# Side-chain changes in a minibinder against an FHA domain

The target is an FHA domain-containing protein from BOP clade plants: HGHPHTMLCGMVMCQYSQIGLEPLYVHRMSHYLFGRERRIADIPTDHPSCSKQHAVLQYRLVEKEQPDGMMSKQVRPYLMDLGSTNGTFINEDRIESHRYYELFERDNIKFGNSSREYVLLHENSTD

The starting design is a 67-residue minibinder: QKLIPIEKKGPPKGAKYYQLGNKIVEVYKLDNDSDKPYLLFIYDPDNDGKFPDSEFISEEEFEKLLQ

This is the structural model for those sequences.
Amino acid sequence: HGHPHTMLCGMVMCQYSQIGLEPLYVHRMSHYLFGRERRIADIPTDHPSCSKQHAVLQYRLVEKEQPDGMMSKQVRPYLMDLGSTNGTFINEDRIESHRYYELFERDNIKFGNSSREYVLLHENSTD
Amino acid sequence: QKLIPIEKKGPPKGAKYYQLGNKIVEVYKLDNDSDKPYLLFIYDPDNDGKFPDSEFISEEEFEKLLQ
């Protein structure tokens, strides 16, 4: 069903299927386009309620304050709705279009009226 | 400055690529009714070059950059 072959390391998104969660490895590119149009989407959503170009997962370099008060630069995943007709939802809350939302492990993502859920997980590489 | 198209080999995805001065610009034309239907990812070599900024611009703004 839309499950790509396994690519190791990095962040993993899982989508629900009849046989369980199927990993989508989202670690090779700086951004991934979600959308109904398979010709242009990096991750096809495959549901008619989704826009052809629906949302983008984008890694951003941001500064974060550490517990000791020092600042560090981290690469963090963000989701942005691209003005979709039926919306993008993080943990059941519709997000604002054209705004970056930081994603955290176990965030649940849905596009449009699709029942397909994407769950962000961190694949821990101890290397 | 002016966007100068870059000829890309390999499979096209839903984007076109341009040179803008010392920057590479990846452009998606969004198929929606927004007044800013062009999404640009701007890769600046002076600013890492790996994690682009993004901008939404209008069709008029994009056409001015092509000229």
């Amino acid at each position: 069903h839309g499950h790509p072959h396994t690519m190791l390391c990095g962040m993993v998104m899982c989508q629900y299927s009849q046989i369980g969660l199927e990993p989508l490895y989202v670690h090779r590119m700086s951004h991934y386009l979600f959308g109904r149009e398979r010709r242009i989407a990096d991750i096809p959503t495959d549901h008619p309620s989704c826009s052809k170009q629906h949302a983008v997962l984008q890694y951003r370099l941001v500064e974060k304050e550490q517990p000791d008060g020092m600042m560090s630069k981290q690469v963090r995943p963000y989701l942005m709705d691209l003005g979709s007709t039926n919306g993008t939802f993080i943990n059941e809350d519709r997000i604002e279009s054209h705004r970056y939302y930081e994603l955290f492990e176990r965030d649940n993502i849905k596009f449009g009226n699709s029942s397909r859920e994407y769950v962000l997980l961190h694949e821990n590489s101890t290397d | 400055q002016k966007l100068i198209p870059i000829e890309k080999k390999g499979p096209p995805k839903g984007a076109k690529y341009y040179q803008l001065g010392n920057k590479i610009v990846e452009v998606y034309k969004l198929d929606n009714d927004s007044d800013k239907p062009y999404l640009l990812f701007i890769y600046d070599p002076d600013n890492d070059g790996k994690f682009p900024d993004s901008e939404f611009i209008s069709e008029e703004e994009f056409e001015k950059l092509l000229q």

The site spans target strands carrying His31, Leu33, Gln58, Tyr59 and Met80, and loops carrying Asp42, Lys52, Gln53, Leu82 and Tyr100. The binder meets it with three strands and nearby loops. All structures and binding outcomes here are computed predictions, with no affinity measurements behind them.

Each candidate is made from, and compared with, the baseline: the best design so far.

## F41S and D48M

With F41S and D48M, the candidate is far less likely to bind, by the model. Phe41, on the binder's third strand, rests against target His31 and Gln58, while loop residue Asp48 has no steady partner. No reliable pose emerges. Losing the ring is a plausible cause, though the changes are not separated.

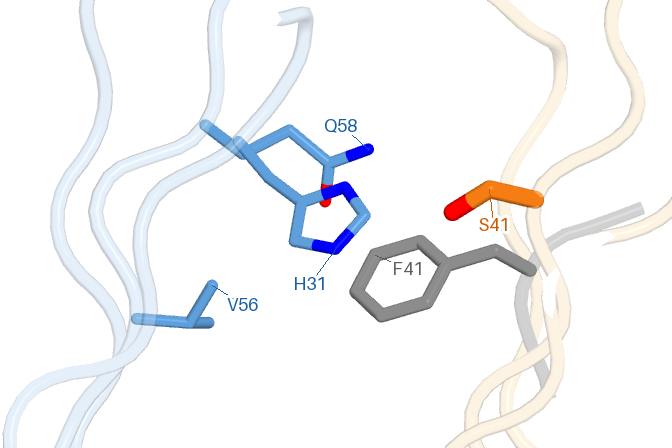
F41S beside target His31, Val56 and Gln58, with the old side chain gray, the new one orange and target residues blue. In every panel, a dashed line is a polar contact in that particular model; the text goes by what most predictions agree on, which may be fewer bonds.

## L30E and F41R

The pair L30E and F41R ranks far worse. Binder loop residue Leu30 normally lies against target Gln53 and Leu82. Both changes put charge where a nonpolar side chain meets the target, which may be costly to bury, and the model cannot place the binder confidently.

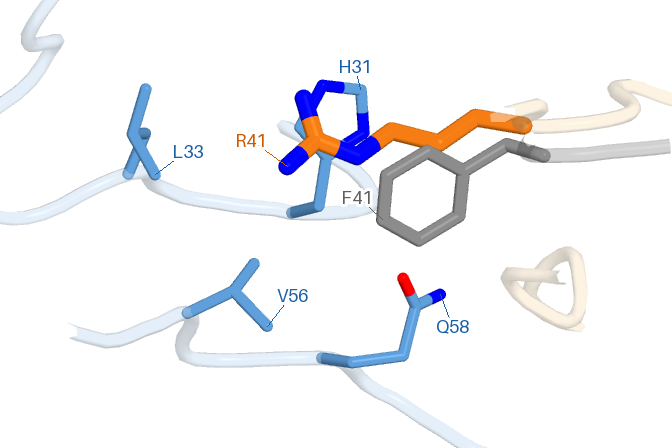
F41R with target His31, Leu33, Val56 and Gln58.

## K9E, Y38F and F41Y

Combining K9E, Y38F and F41Y gives a candidate predicted to bind worse. Of the three binder residues, only Phe41 has steady target contacts. Tyrosine keeps its ring but adds a hydroxyl that may not fit beside target His31 and Gln58. The pose is uncertain, and the other changes could contribute.

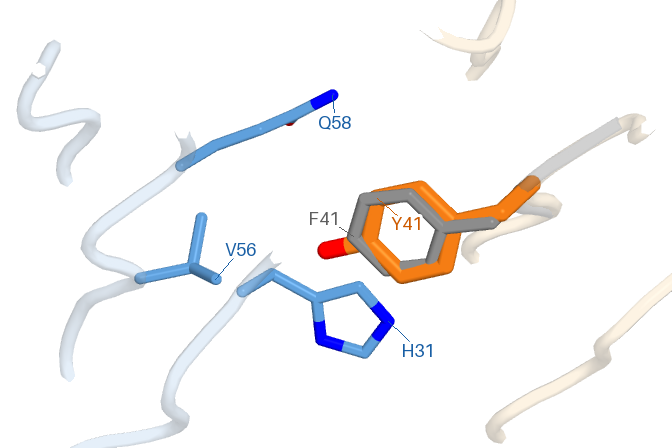
F41Y, laid onto the earlier design's pose, with target His31, Val56 and Gln58.

## G14M, L30A and K50I

The loop changes G14M, L30A and K50I rank far worse, leaving no dependable pose. Binder Gly14 and Lys50 only graze target Ile40 and Ser30, respectively. Alanine at 30 removes most of the side chain covering target Gln53 and Leu82, the likeliest loss, although replacing glycine could also strain its loop.

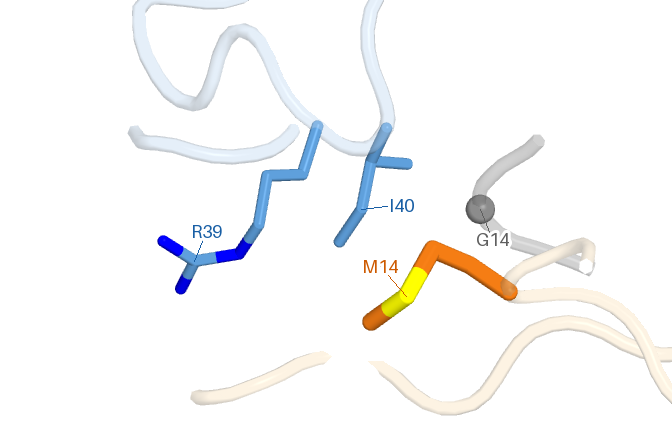
G14M near target Arg39 and Ile40.

## Y28L, L39V and P52T

With Y28L, L39V and P52T, predicted binding is about unchanged, and the baseline stays. Binder Leu28 still meets target Leu33, and Thr52 keeps the backbone hydrogen bond to target Gln58. The shorter Val39 loses target Leu82, as does binder Asn32. New contacts may compensate: binder Lys13 reaches target Ile40, Phe41 reaches target Val56, and Asp53 forms a salt bridge with target Arg60.

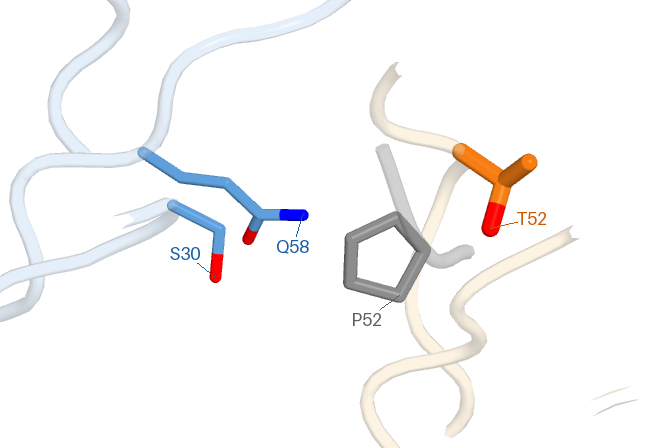
P52T with target Ser30 and Gln58.

## F41L

F41L alone is predicted to bind worse. Leucine is still hydrophobic but lacks the flat face that phenylalanine presents to target His31 and Gln58, and no convincing pose results. Together with the earlier candidates, this suggests that the position needs phenylalanine's particular shape.

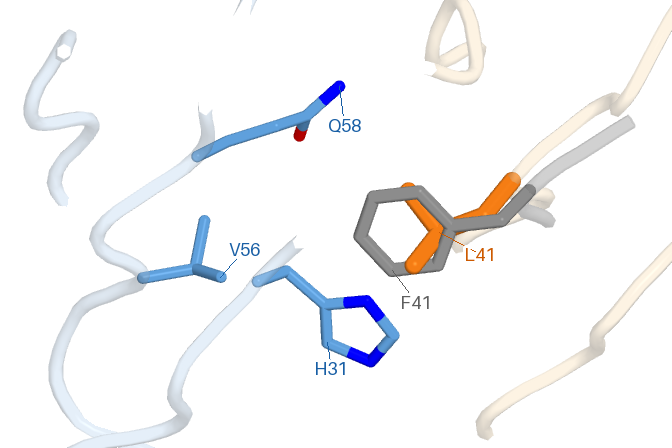
F41L with target His31, Val56 and Gln58.

## P12R and E59K

With P12R and E59K, the modelled interface improves greatly, and this candidate becomes the baseline. Binder Pro12 has no steady partner. Arginine reaches from that loop to lie against target Met29 and His31, hydrogen-bond to His31 and its backbone, and form a salt bridge with target Asp42. Position 59, in the binder's helix, has no steady contact before or after. The contacts point to Arg12, though the added positive charge at 59 may also matter.

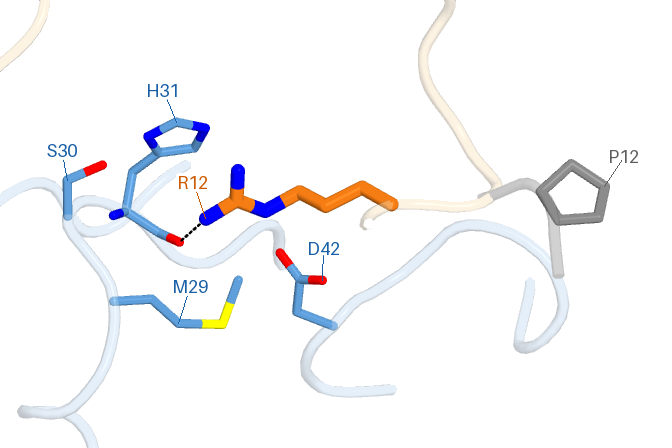
P12R, with the old binder laid onto the new pose, beside target Met29, Ser30, His31 and Asp42.

## Y43F, D48N and F51Y

The set Y43F, D48N and F51Y ranks better and is carried forward. In the current baseline, binder Tyr43 only brushes target Ser30 and His31, and phenylalanine does likewise. Neutral Asn48 comes lightly against target Leu61. The ring at binder position 51 keeps target Val75 and trades Leu61 for Tyr59. These modest shifts do not single out a cause.

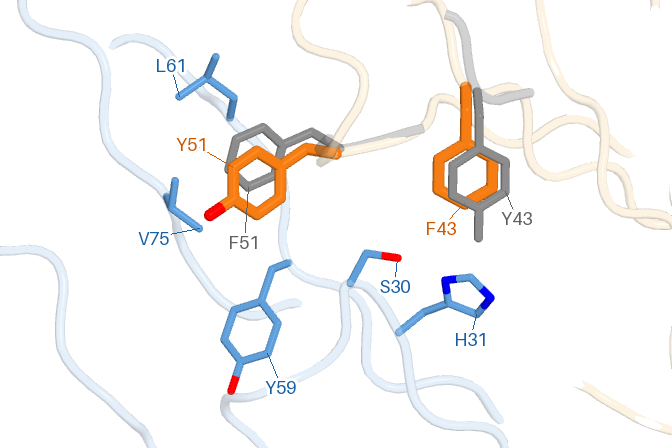
F51Y and Y43F with target Ser30, His31, Tyr59, Leu61 and Val75.

## K29Q, L30G and S54F

K29Q, L30G and S54F together make binding much less likely, by the model, and the pose becomes unreliable. Binder Lys29 holds target Gln53 through a backbone hydrogen bond, which glutamine could in principle keep. Glycine, however, removes the Leu30 side chain, and phenylalanine puts bulk where Ser54, on the fourth strand, hydrogen-bonds to target Tyr100. Either could be damaging.

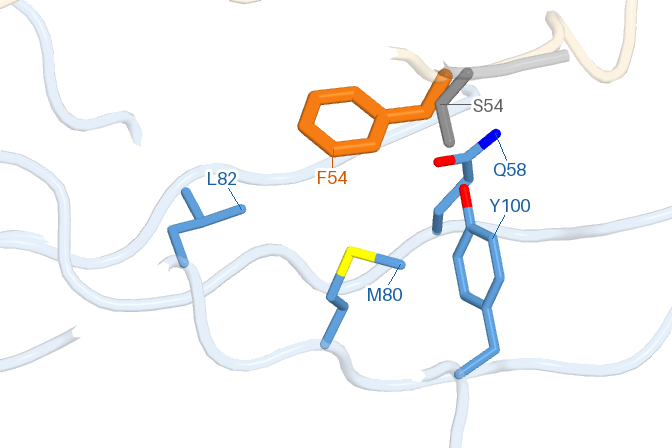
S54F with target Gln58, Met80, Leu82 and Tyr100.

## R12I and S54G

Under R12I and S54G, the modelled interface deteriorates sharply. Binder Ile12 touches target Met29 and Asp42 but cannot supply the salt bridge or the hydrogen bonds to target His31. Gly54 still bonds to target Tyr100, now through backbone. Binder Tyr28 gains contact with target His31, evidently without making up the loss, which probably centres on position 12.

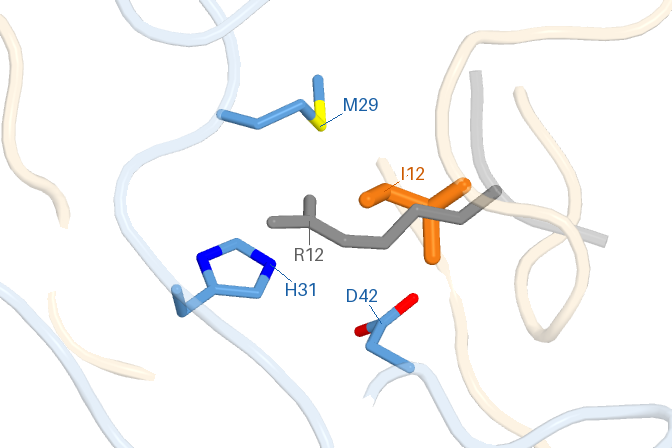
R12I, with the old binder laid onto the new pose, beside target Met29, His31 and Asp42.

## R12Q and F41R

The candidate carrying R12Q and F41R ranks far worse and has no well-defined pose. Glutamine can donate hydrogen bonds but offers target Asp42 no charge. Because the binder also loses the Phe41 ring, the effect of glutamine itself remains unknown.

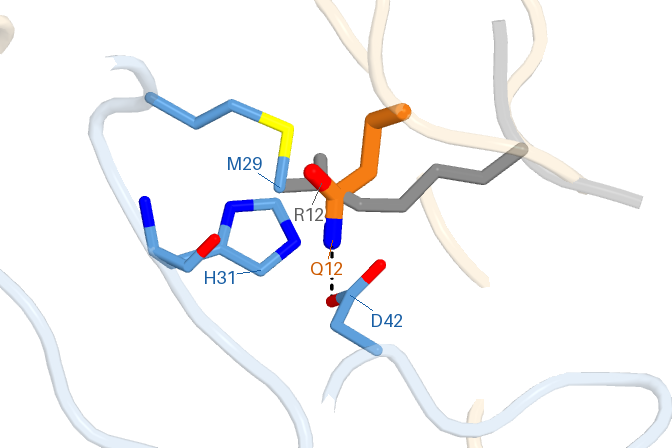
R12Q with target Met29, His31 and Asp42.

## L30P and S54P

With L30P and S54P, the binder is predicted to bind far worse. Pro30 keeps target Leu82 but loses Gln53. Its neighbours let go too: binder Lys29 and Asp31 lose their backbone hydrogen bonds to target Gln53, and Asp31 its salt bridge to target Lys52, suggesting that proline distorts the loop. Pro54 rests on target Gln58 and Tyr100 without serine's hydrogen bond.

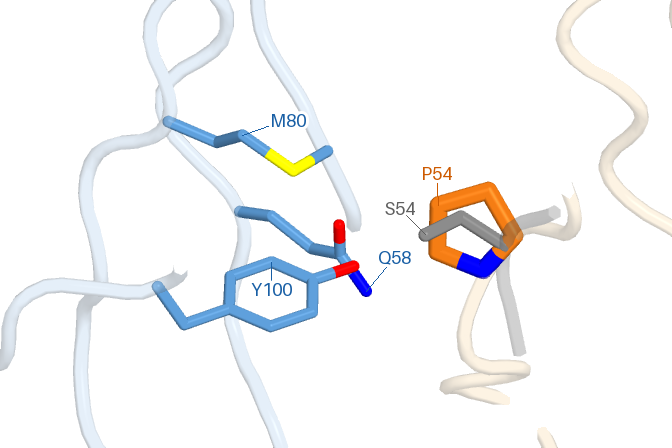
S54P with target Gln58, Met80 and Tyr100.

## R12K

R12K alone is more likely to bind, by the model, and becomes the baseline. Lysine keeps the salt bridge to target Asp42, the hydrogen bond to the backbone of target His31, and the packing against both. Only the bond to the His31 side chain goes, so it appears dispensable. The contacts do not explain why lysine is preferred.

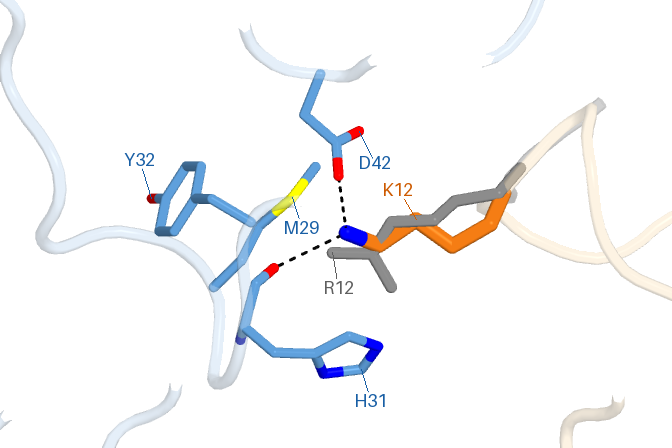
R12K with target Met29, His31, Tyr32 and Asp42.

## N32T

N32T ranks about level with the baseline and is not kept. Binder Asn32 hydrogen-bonds to the backbone of target Leu82, whereas threonine merely skims target Gly83. This loop bond seems to add little, consistent with its harmless loss in the Y28L, L39V and P52T candidate.

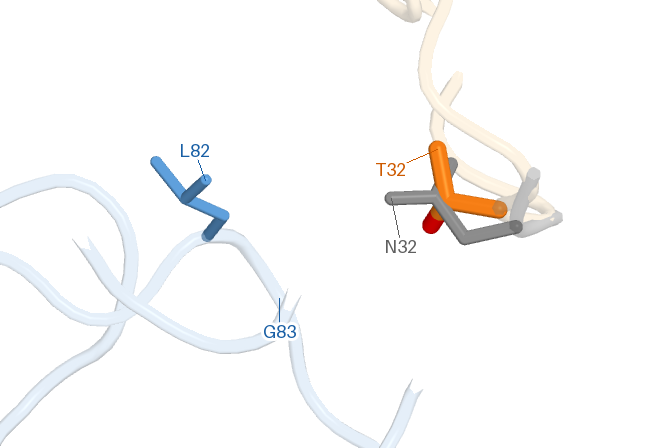
N32T with target Leu82 and Gly83.

## L30T and Y51F

After L30T and Y51F, the modelled interface deteriorates severely. The binder's ring at 51 meets target Tyr59 and Val75 with or without its hydroxyl. The smaller, more polar Thr30 loses target Leu82 and hardly reaches Gln53, making it the stronger suspect.

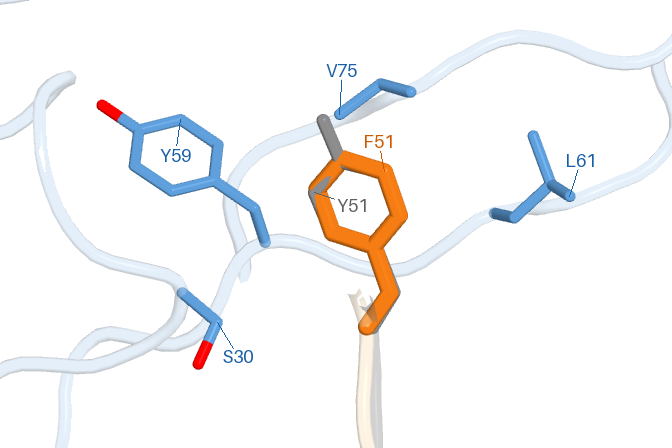
Y51F with target Ser30, Tyr59, Leu61 and Val75.

## G14W, N48S and F56V

The combination of G14W, N48S and F56V is predicted to bind much worse. Binder Trp14 gains packing against target Arg39 and Ile40 and a hydrogen bond to the Arg39 backbone. However, Ser48 loses target Leu61, which Asn48 packs against in this baseline. Val56, on the fourth strand, keeps target Met80 and His98 but falls short of Leu82. Binder Lys29 also loses its bond to target Gln53. The new contacts apparently cannot offset these losses.

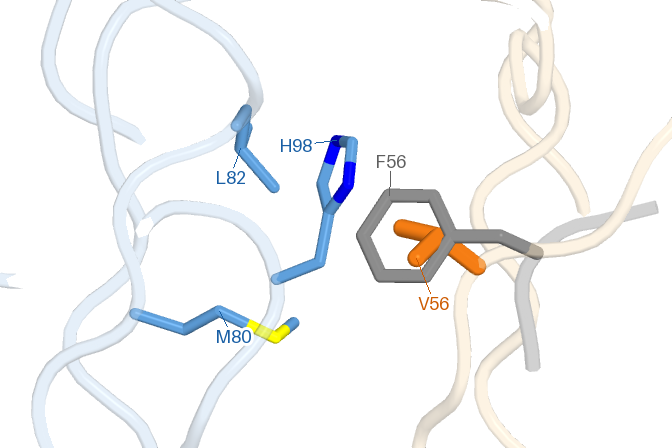
F56V with target Met80, Leu82 and His98.

## D31Q

D31Q leaves predicted binding essentially the same, so the baseline stands. In this binder loop, glutamine replaces the salt bridge to target Lys52 with a hydrogen bond and keeps the backbone bond to target Gln53. A neutral polar partner seems sufficient.

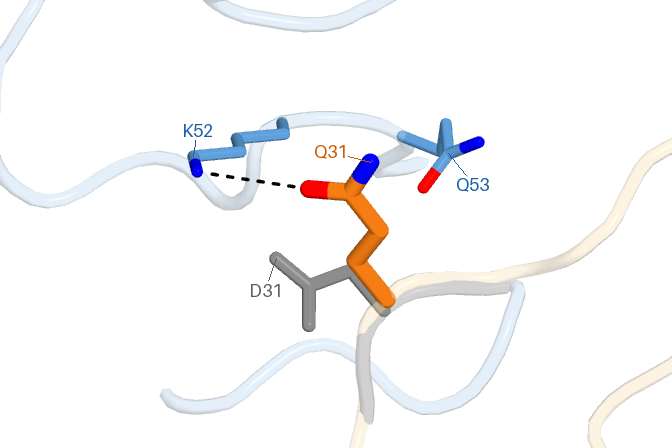
D31Q with target Lys52 and Gln53.

## What the predictions favor

The best design is the R12K candidate, carrying P12K, Y43F, D48N, F51Y and E59K relative to the start: QKLIPIEKKGPKKGAKYYQLGNKIVEVYKLDNDSDKPYLLFIFDPDNNGKYPDSEFISKEEFEKLLQ

It ranks far better than the starting design, and its predicted interface is confident.

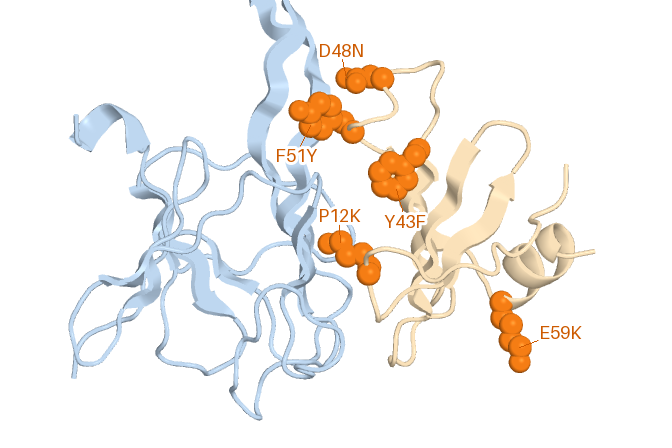
The final complex, with the target pale blue, the binder pale orange and side chains that differ from the start as orange spheres.

The predictions favor a long, positive side chain at binder position 12, lysine ahead of arginine, pairing with target Asp42 and bonding to the His31 backbone. They favor phenylalanine at 41, against target His31, Val56 and Gln58, and leucine at 30, against target Gln53 and Leu82. Every candidate altering either ranks worse, though only Phe41 is tested alone.

Evidence from combined changes also supports keeping Phe56 over target Met80, Leu82 and His98, Ser54 beside target Tyr100, and an aromatic ring at 51 against target Tyr59 and Val75. Binder positions 28, 31, 32, 39 and 52 tolerate the replacements tried.

The models argue against shrinking the nonpolar anchors or giving them charge, removing the charge at 12, and disturbing the backbone hydrogen bonds from binder positions 29 and 31 to target Gln53.